# Reading a minibinder's interface with a phycobilisome protein

The starting design was a helical minibinder of 67 residues, modelled against a bacterial phycobilisome protein with its third helix at the centre of the interface. All structures and binding outcomes here are in silico predictions, not measurements.

Target sequence: MHTLNHKLEKSILEADGRYLGAQELSQLEHYARSYAVRLQTYQQLRDNSDKFVLQALRKLAQSYPELIQQHGQRCKYDMTEVLRYVALSILRDDEIFFKEQIMSWLDTILLAHKRTAHCVLAYRYLQEAIATVLSNDALAMTRPYFDLITQSLEAHV

Starting design: MSEEELKKLEAIMSGDPSSKKFSKKEKAYLAKKYGKEMLKALEKYKNSGSKKAQERFLYLLKIAESP

Predicted starting complex, target first:
């Protein structure tokens, strides 16, 4: 697994033979100061991903049992993959990495079906399941990524 | 951080089965120490612009590469 932030990596590579600028140093400082919480959050999401996804799907099934009966395994696979990218992006402190990964995933999903409202609800339930386990600091780290997920789904309505 | 501590952290980050034997306290300690090492290297770089400090910093950023 590669934890190097793409934005930071690019800045460092482009800085070969020069000093890093104030903005680059600020980004590196943020990366360093937040590392312990990001690692802990990554581990919790990685280690509990199946549990969180299944909890979300059980809740979705209360309102849409036919959807889960017909598409549950596909939903589980997609949500597990998205959650894996959330966890990796938190560890890397790299929203750009996440946007690039989720865009590829969304293109595949949107070509296959038009279940955007159900998808948004599913990821809200996933966020709720995660909130039952993660500390407030860890949960706060997940919020930008879940916002990106829902914004991306709504943009493809 | 010692090379052995960095190897433990790499195992934790990659999800290596060997990392399951590490306690929550040890994992938190290693993560906190790694963050402090990065801040220390960053401060040395800010104060001197040393290429050695920059190289240490880059090394720490790449610590999660799986063997």
């Amino acid at each position: 697994m590669h934890t190097l932030n793409h934005k930071l990596e690019k800045s460092i590579l482009e800085a070969d033979g020069r000093y890093l600028g104030a903005q680059e140093l600020s980004q590196l400082e943020h990366y360093a100061r937040s590392y312990a919480v990001r690692l802990q959050t990554y581990q919790q999401l990685r280690d509990n991903s199946d549990k969180f996804v299944l909890q979300a799907l059980r809740k979705l099934a209360q309102s849409y049992p036919e959807l889960i009966q017909q598409h549950g395994q596909r939903c589980k696979y997609d949500m597990t993959e998205v959650l894996r990218y959330v966890a990796l992006s938190i560890l890397r402190d790299d929203e750009i990495f996440f946007k690039e990964q989720i865009m590829s995933w969304l293109d595949t999903i949107l070509l296959a079906h038009k279940r955007t409202a159900h998808c948004v609800l599913a990821y809200r339930y996933l966020q709720e399941a995660i909130a039952t386990v993660l500390s407030n600091d860890a949960l706060a780290m997940t919020r930008p990524y879940f916002d990106l997920i829902t914004q991306s789904l709504e943009a493809h309505v | 951080m010692s090379e052995e501590e960095l190897k433990k952290l790499e195992a934790i980050m990659s999800g290596d089965p060997s990392s399951k034997k590490f306690s929550k306290k040890e994992k938190a300690y290693l993560a906190k120490k790694y963050g402090k090492e990065m801040l220390k290297a960053l401060e040395k770089y800010k104060n001197s612009g040393s290429k050695k400090a920059q190289e240490r910093f880059l090394y720490l950023l790449k610590i999660a590469e799986s063997p």

Binder helix 3 laid Tyr34, Met38, Leu39 and Leu42 along the target's helical stretch from Leu28 to Tyr35. Further along, binder Tyr45 met the target loop at Tyr19 and Leu20, and binder Lys46 formed a salt bridge with target Glu29. Helix 1 reached target Tyr42, Gln43 and Arg46, while helix 4 covered target Leu4, Ile12, Leu28 and Tyr31. Each trial was built on the best design so far and compared with it.

## Around target Tyr35 and Tyr31

Trial 1 was p.Tyr34Met, and the predicted call was far better. Both side chains rested against target Tyr35 from helix 3. With methionine, binder Ala64 also reached that tyrosine, binder Leu39 met target Glu29, and the backbone of binder Met13 hydrogen-bonded to target Arg46, although binder Ile12 left target Leu39. A slim, flexible side chain may fit beside the target's ring more easily than a second aromatic, letting its neighbours settle. The mutation was carried forward.

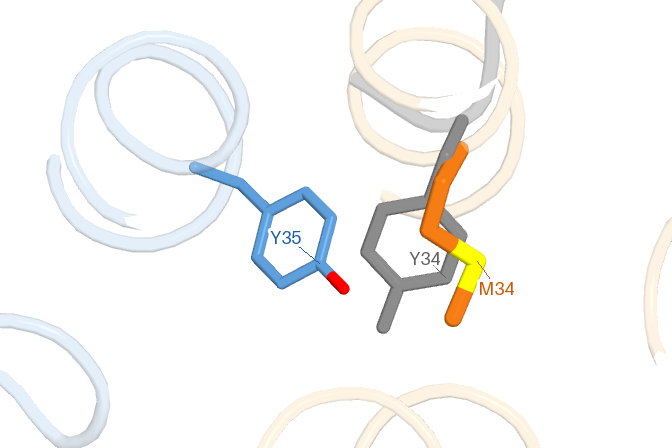
Binder p.Tyr34Met beside target Tyr35, with the old side chain gray, the new one orange and the target residue blue. The close-ups each come from a single predicted structure, whose polar contacts are dashed; some don't hold up in repeat predictions, and the text doesn't count them.

A quick pass on trial 2, p.Gly35Ser + p.Glu65Asp: the pair seemed to help predicted binding. Binder Gly35 had only grazed the target, whereas serine hydrogen-bonded to the backbone of target Ala32. The shorter Asp65 on helix 4 stayed against target Leu4 and picked up Thr3, but gave up hydrogen bonds to Tyr31 and the Asn5 backbone. Binder Leu9 and Met13 also closed onto target Tyr35. Both mutations were kept, and this trial alone could not divide the credit.

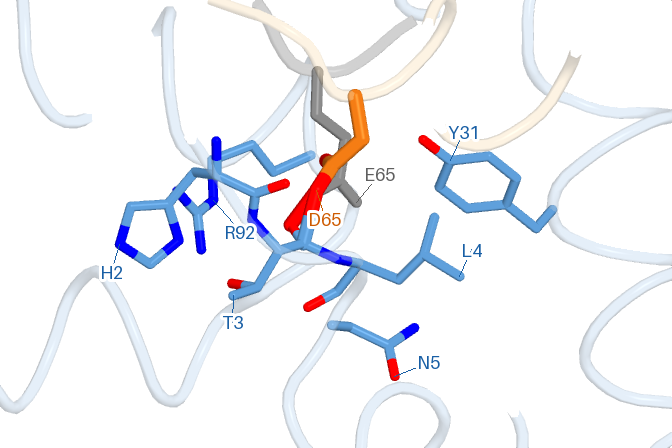
Binder p.Glu65Asp among target His2, Thr3, Leu4, Asn5, Tyr31 and Arg92.

As I read the prediction for trial 3, p.Leu61Lys was a non-event for binding. Leucine had lain against target Leu4 and Tyr31, and lysine retained only Tyr31. Binder Gln54 and Phe57 engaged target Ile12, while some packing on target Tyr35 and Tyr19 disappeared. These shifts may have cancelled out, with lysine's hydrocarbon stem partly standing in for leucine. Leu61 stayed.

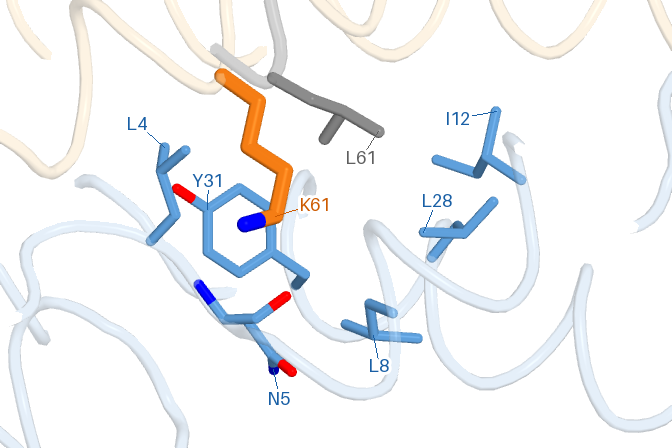
Binder p.Leu61Lys with target Leu4, Leu8, Ile12, Leu28 and Tyr31.

## The rim and the binder's tail

In trial 4, predicted affinity for the p.Lys27Arg variant stayed about the same. On helix 3, lysine had merely brushed target Gln43. Arginine hydrogen-bonded to it, but also brought its positive charge close to target Arg46, and binder Leu61 slipped off target Leu4. Repulsion may have offset the bond, or an exposed bond may simply be worth little. The mutation was dropped.

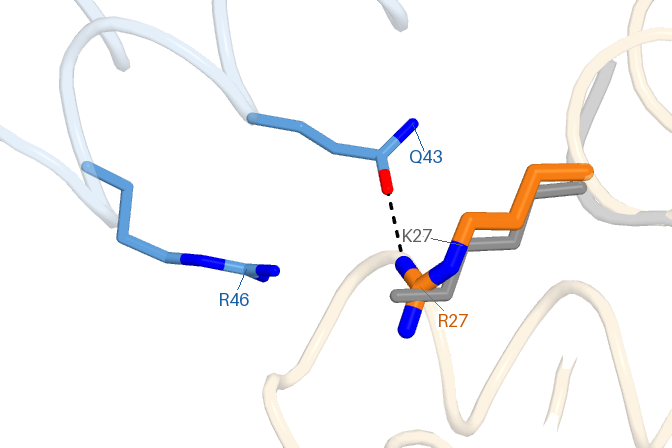
Binder p.Lys27Arg near target Gln43 and Arg46.

Taken on its own, p.Glu37Asp in trial 5 appeared neutral for modelled binding. Although position 37 lies on the central helix, neither acid made a lasting contact with the target. Shortening the side chain while preserving its charge gave the interface little to respond to, and Glu37 remained.

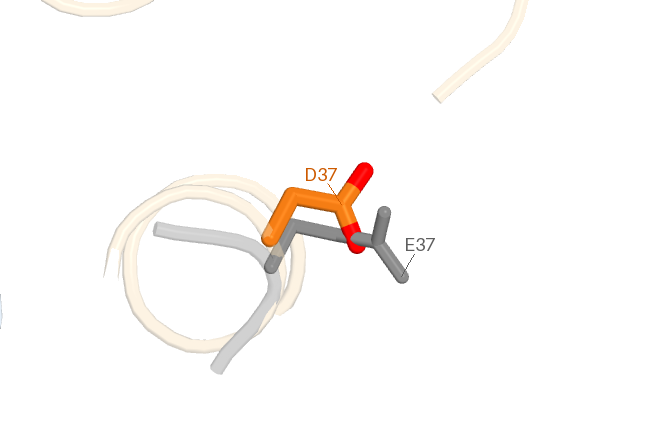
Binder p.Glu37Asp, with no target residue near enough to draw.

Trial 6 combined p.Lys51Arg + p.Ser66Asn, and the computed call was no real difference. On helix 4, Arg51 turned a glancing approach to target Asp16 into a salt bridge. In the tail, Asn66 just reached target Thr3, where serine had had no steady partner. Binder Tyr45 gained a hydrogen bond to the backbone of target Arg18, but binder Met13 and Asp65 lost some packing. Exposed charges are already well served by water, which may explain the lack of benefit. Neither mutation was kept.

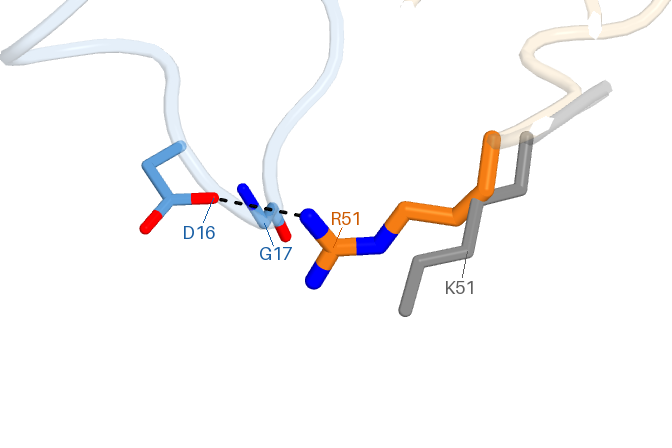
Binder p.Lys51Arg beside target Asp16 and Gly17.

A quick look at trial 7, p.Ser66Tyr: it seemed binding-neutral in the model. The large ring reached from the binder's tail to target Leu91, a contact serine had lacked. Covering a leucine is often useful, but holding a loose tail in place may cost as much as it returns. Ser66 was retained.

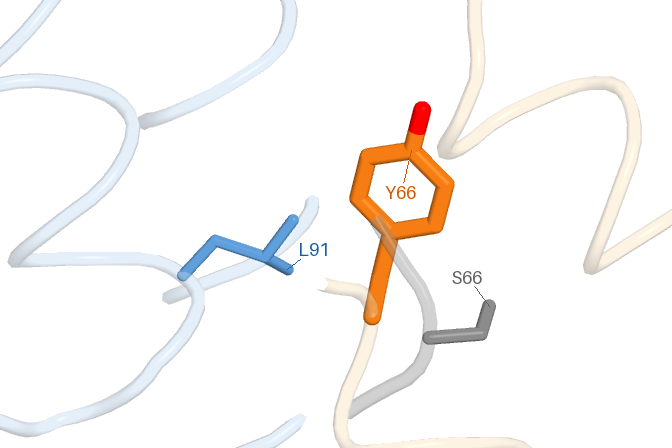
Binder p.Ser66Tyr next to target Leu91.

The way I see trial 8, p.Phe57Tyr left predicted binding essentially where it was. Either ring lay against target Leu28 from helix 4, and the added hydroxyl found no partner on the target. The shared aromatic ring probably did the work, and the design kept Phe57.

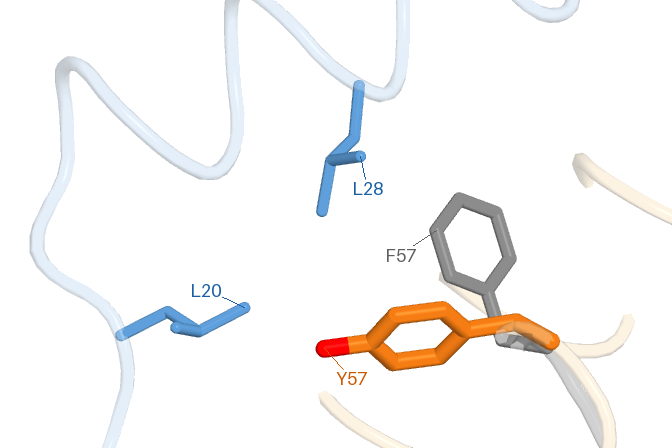
Binder p.Phe57Tyr with target Leu20 and Leu28.

Predicted affinity for the p.Lys27His variant, trial 9, held level. Histidine replaced lysine's faint touch on target Gln43 with a hydrogen bond, this time without placing a like charge near target Arg46. Since neither histidine nor arginine helped, the simpler inference is that this bond adds little. Lys27 stayed.

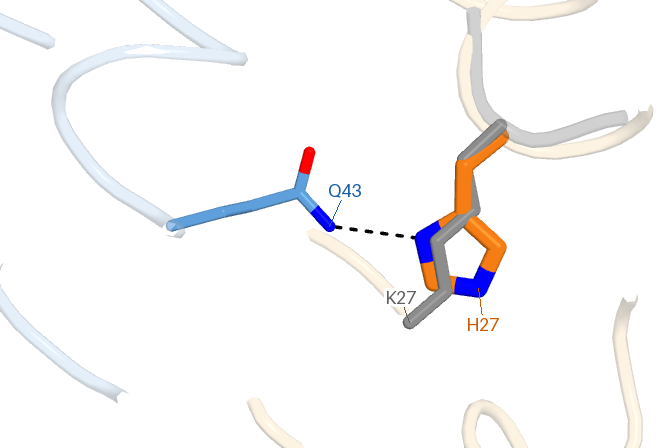
Binder p.Lys27His beside target Gln43.

By itself, p.Pro67Phe in trial 10 appeared neutral for computed binding. The terminal proline had skimmed target His2 and Leu88, while phenylalanine bonded through its backbone to target Arg92. In exchange, binder Asp65 let go of target Leu4, and binder Lys46 lost its backbone hydrogen bond to target Tyr19. This looked like an even trade and was not adopted.

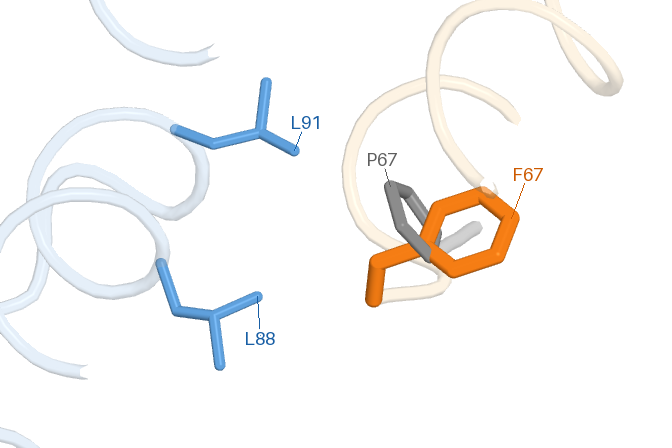
Binder p.Pro67Phe near target Leu88 and Leu91.

## Helix 1 and the surrounding contacts

For trial 11, p.Met13Ile + p.Asp65Glu, the predicted call was about the same. Binder Ile13 preserved the backbone hydrogen bonds to target Tyr42 and Arg46, which need no particular side chain, but lost methionine's contact with Tyr35. The restored Glu65 reached target Tyr31, Asn5 and Arg92 while leaving Thr3. Elsewhere, new backbone bonds came alongside lost packing by binder Leu9 and Tyr45. Neither mutation was kept. The tie hints that Ser35 mattered more than Asp65 in trial 2, though the change at position 13 clouds that comparison.

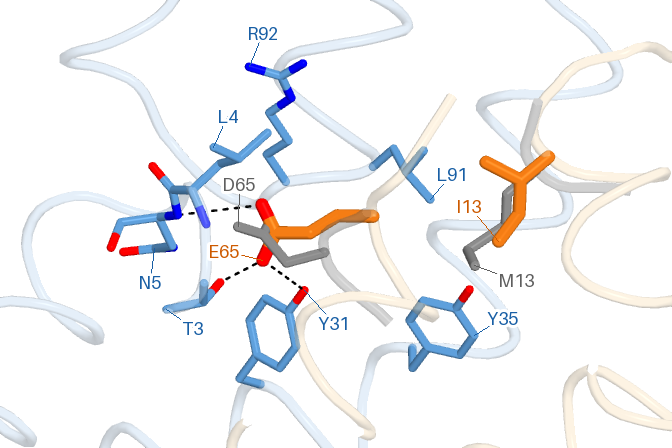
Binder p.Met13Ile + p.Asp65Glu with target residues including Leu4, Asn5, Tyr31, Tyr35 and Arg92.

A quick pass on trial 12, p.Leu9Val: it seemed to hurt predicted binding. Leucine had extended from helix 1 onto target Tyr35, which valine scarcely reached, and binder Leu61 also lost target Leu4. Both side chains are hydrophobic, so the likely issue was length, as valine branches nearer the backbone. Leu9 was retained.

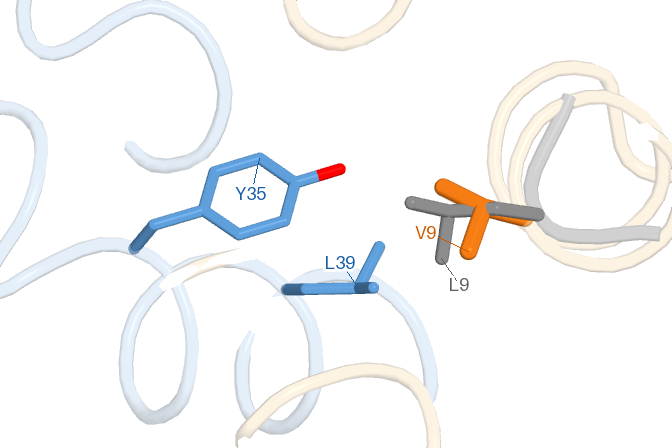
Binder p.Leu9Val facing target Tyr35 and Leu39.

## The binding face of helix 3

In my reading of trial 13, p.Leu39His was a loss for modelled binding. Binder Leu39 had spanned target Glu29, Ala32 and Arg33. Histidine kept the two charged neighbours but lost the alanine, and binder Glu43 came close to the like charge of target Glu29. Binder Lys46, Leu61 and Asp65 shed contacts too. A flat, polar ring probably suits this patch of methyl group and side-chain stems less well than leucine. The mutation was set aside.

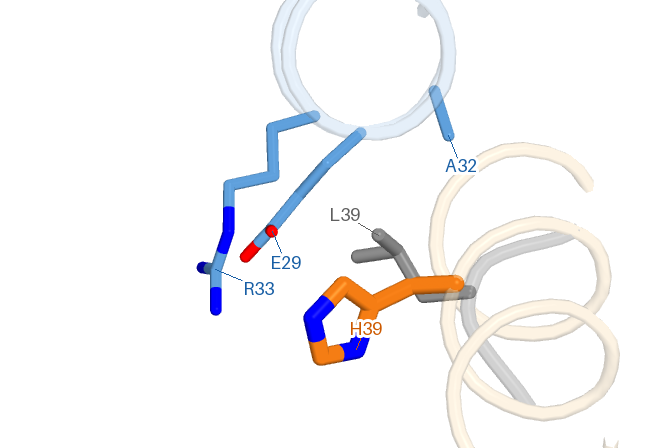
Binder p.Leu39His against target Glu29, Ala32 and Arg33.

In trial 14, predicted affinity for the p.Met38Phe variant went down sharply. Methionine had nestled among target Tyr31, Ala32 and Tyr35. Phenylalanine touched target Leu28 and Ala32 instead, losing both tyrosines, and binder Lys46 lost its backbone bond to target Tyr19. The site seems to need a chain that can bend between the rings, which a rigid aromatic cannot do. Met38 stayed.

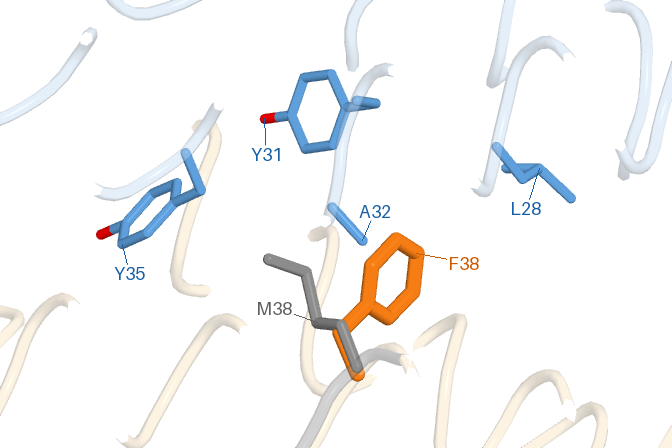
Binder p.Met38Phe among target Leu28, Tyr31, Ala32 and Tyr35.

Taken together, p.Lys46Ile + p.Gly49Trp in trial 15 appeared to disfavor predicted binding strongly. Binder Lys46 had leaned on target Leu25 and bonded through its backbone to Tyr19, which the binder's loop residue Gly49 lightly touched. The variant could not be placed reliably on the target, so contacts cannot explain the result. Losing the positive charge near target Glu29 and crowding a glycine loop are both plausible causes. The pair was discarded.

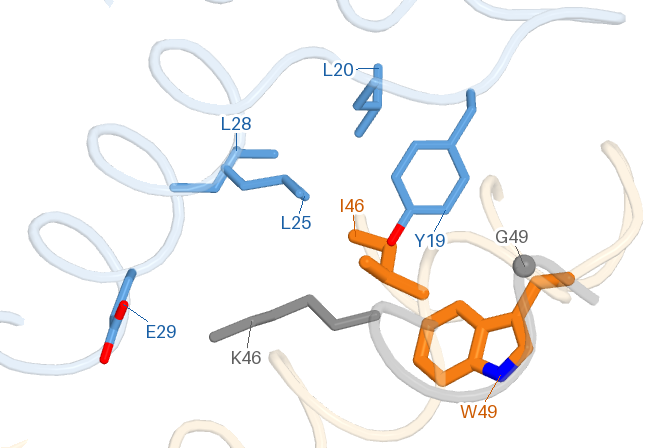
The p.Lys46Ile + p.Gly49Trp variant laid onto the earlier design's pose, with target Tyr19, Leu20, Leu25, Leu28 and Glu29.

Trial 16 paired p.Leu39Tyr + p.Ala64His, and the computed call was far worse. Binder Tyr39 hydrogen-bonded to target Arg33 but lost leucine's packing on Glu29 and Ala32. On helix 4, Ala64 had sat against target Tyr35, whereas histidine engaged target His2, Thr3 and Leu4. Meanwhile binder Tyr45 came away from target Tyr19, Leu20 and Leu25, suggesting that the binder had shifted. Neither mutation can be blamed alone, and neither was carried forward.

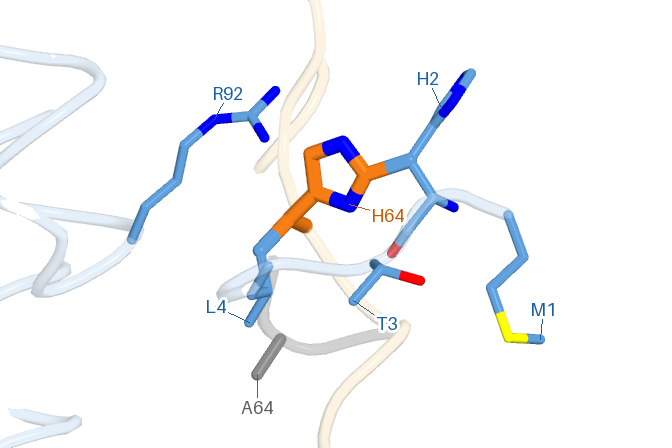
Binder p.Ala64His near target Met1, His2, Thr3, Leu4 and Arg92, with the old binder laid onto the new pose.

## Helix 4 against target Ile12 and Ala15

A quick look at trial 17, p.Leu58Val: it seemed neutral for predicted binding. Leucine had rested on target Ile12, and valine only grazed it. Binder Leu61 left target Leu4, and binder Asp65 traded contacts at target Thr3 and Leu4 for one at Asn5. The same shortening had been costly at binder position 9, so reach apparently mattered less here. Leu58 remained.

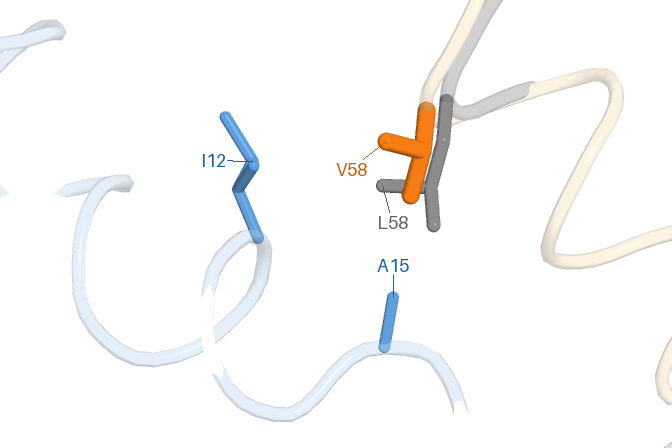
Binder p.Leu58Val beside target Ile12 and Ala15.

The way I see trial 18, p.Gln54Met was a gain for predicted binding. Glutamine had hardly met target Ala15, while methionine settled against it. Binder Leu61 moved from target Leu4 to Ile12, though binder Tyr45 and Lys46 lost their packing on target Leu20 and Leu25, respectively. An alanine methyl offers an amide no hydrogen bond, so a nonpolar chain of similar length was probably the better match. The mutation was kept.

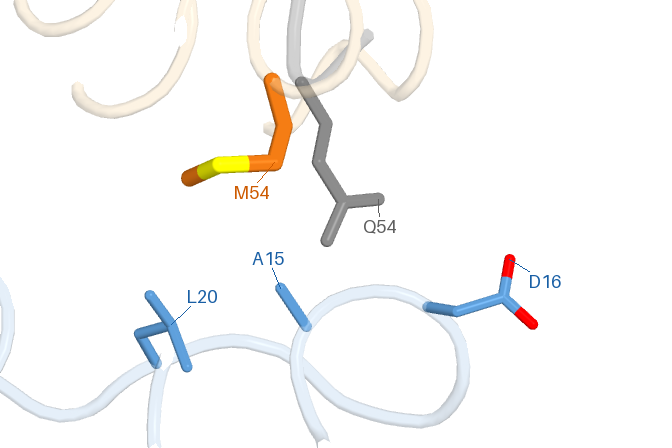
Binder p.Gln54Met with target Ala15, Asp16 and Leu20.

## The interface as a whole

The best design overall carried p.Tyr34Met + p.Gly35Ser + p.Gln54Met + p.Glu65Asp. Its predicted binding was far better than that of the start, and its interface was modelled with confidence.

Final design: MSEEELKKLEAIMSGDPSSKKFSKKEKAYLAKKMSKEMLKALEKYKNSGSKKAMERFLYLLKIADSP

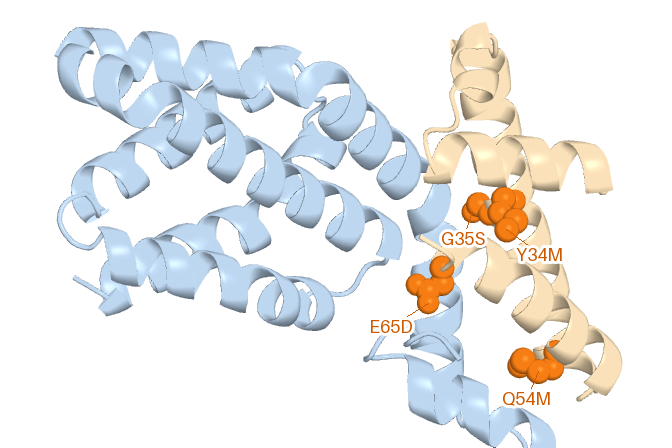
The whole final complex, with the target pale blue, the binder pale orange and the side chains that differ from the start as orange spheres.

The predictions favor close, mostly nonpolar packing around target Tyr31, Ala32 and Tyr35. On the binder, that means flexible methionines at 34 and 38, a leucine at 9 long enough to reach target Tyr35, and a leucine at 39 covering target Ala32. Methionine at 54 extends the packing to target Ala15. A small hydrogen-bonding serine at 35 belongs to the favored design, though it was never tested alone. Binder Ile12, Leu42 and Tyr45 also line the interface but were never varied.

The predictions argue against aromatic rings at binder positions 34, 38 and 39, and against a shorter side chain at 9. They also favor leaving Lys46, Gly49 and Ala64 in place, although that evidence comes from paired mutations. Extra polar contacts at the rim and larger residues in the tail brought no clear predicted benefit, so what this target appears to want most is hydrophobic side chains of suitable length and flexibility along its helices.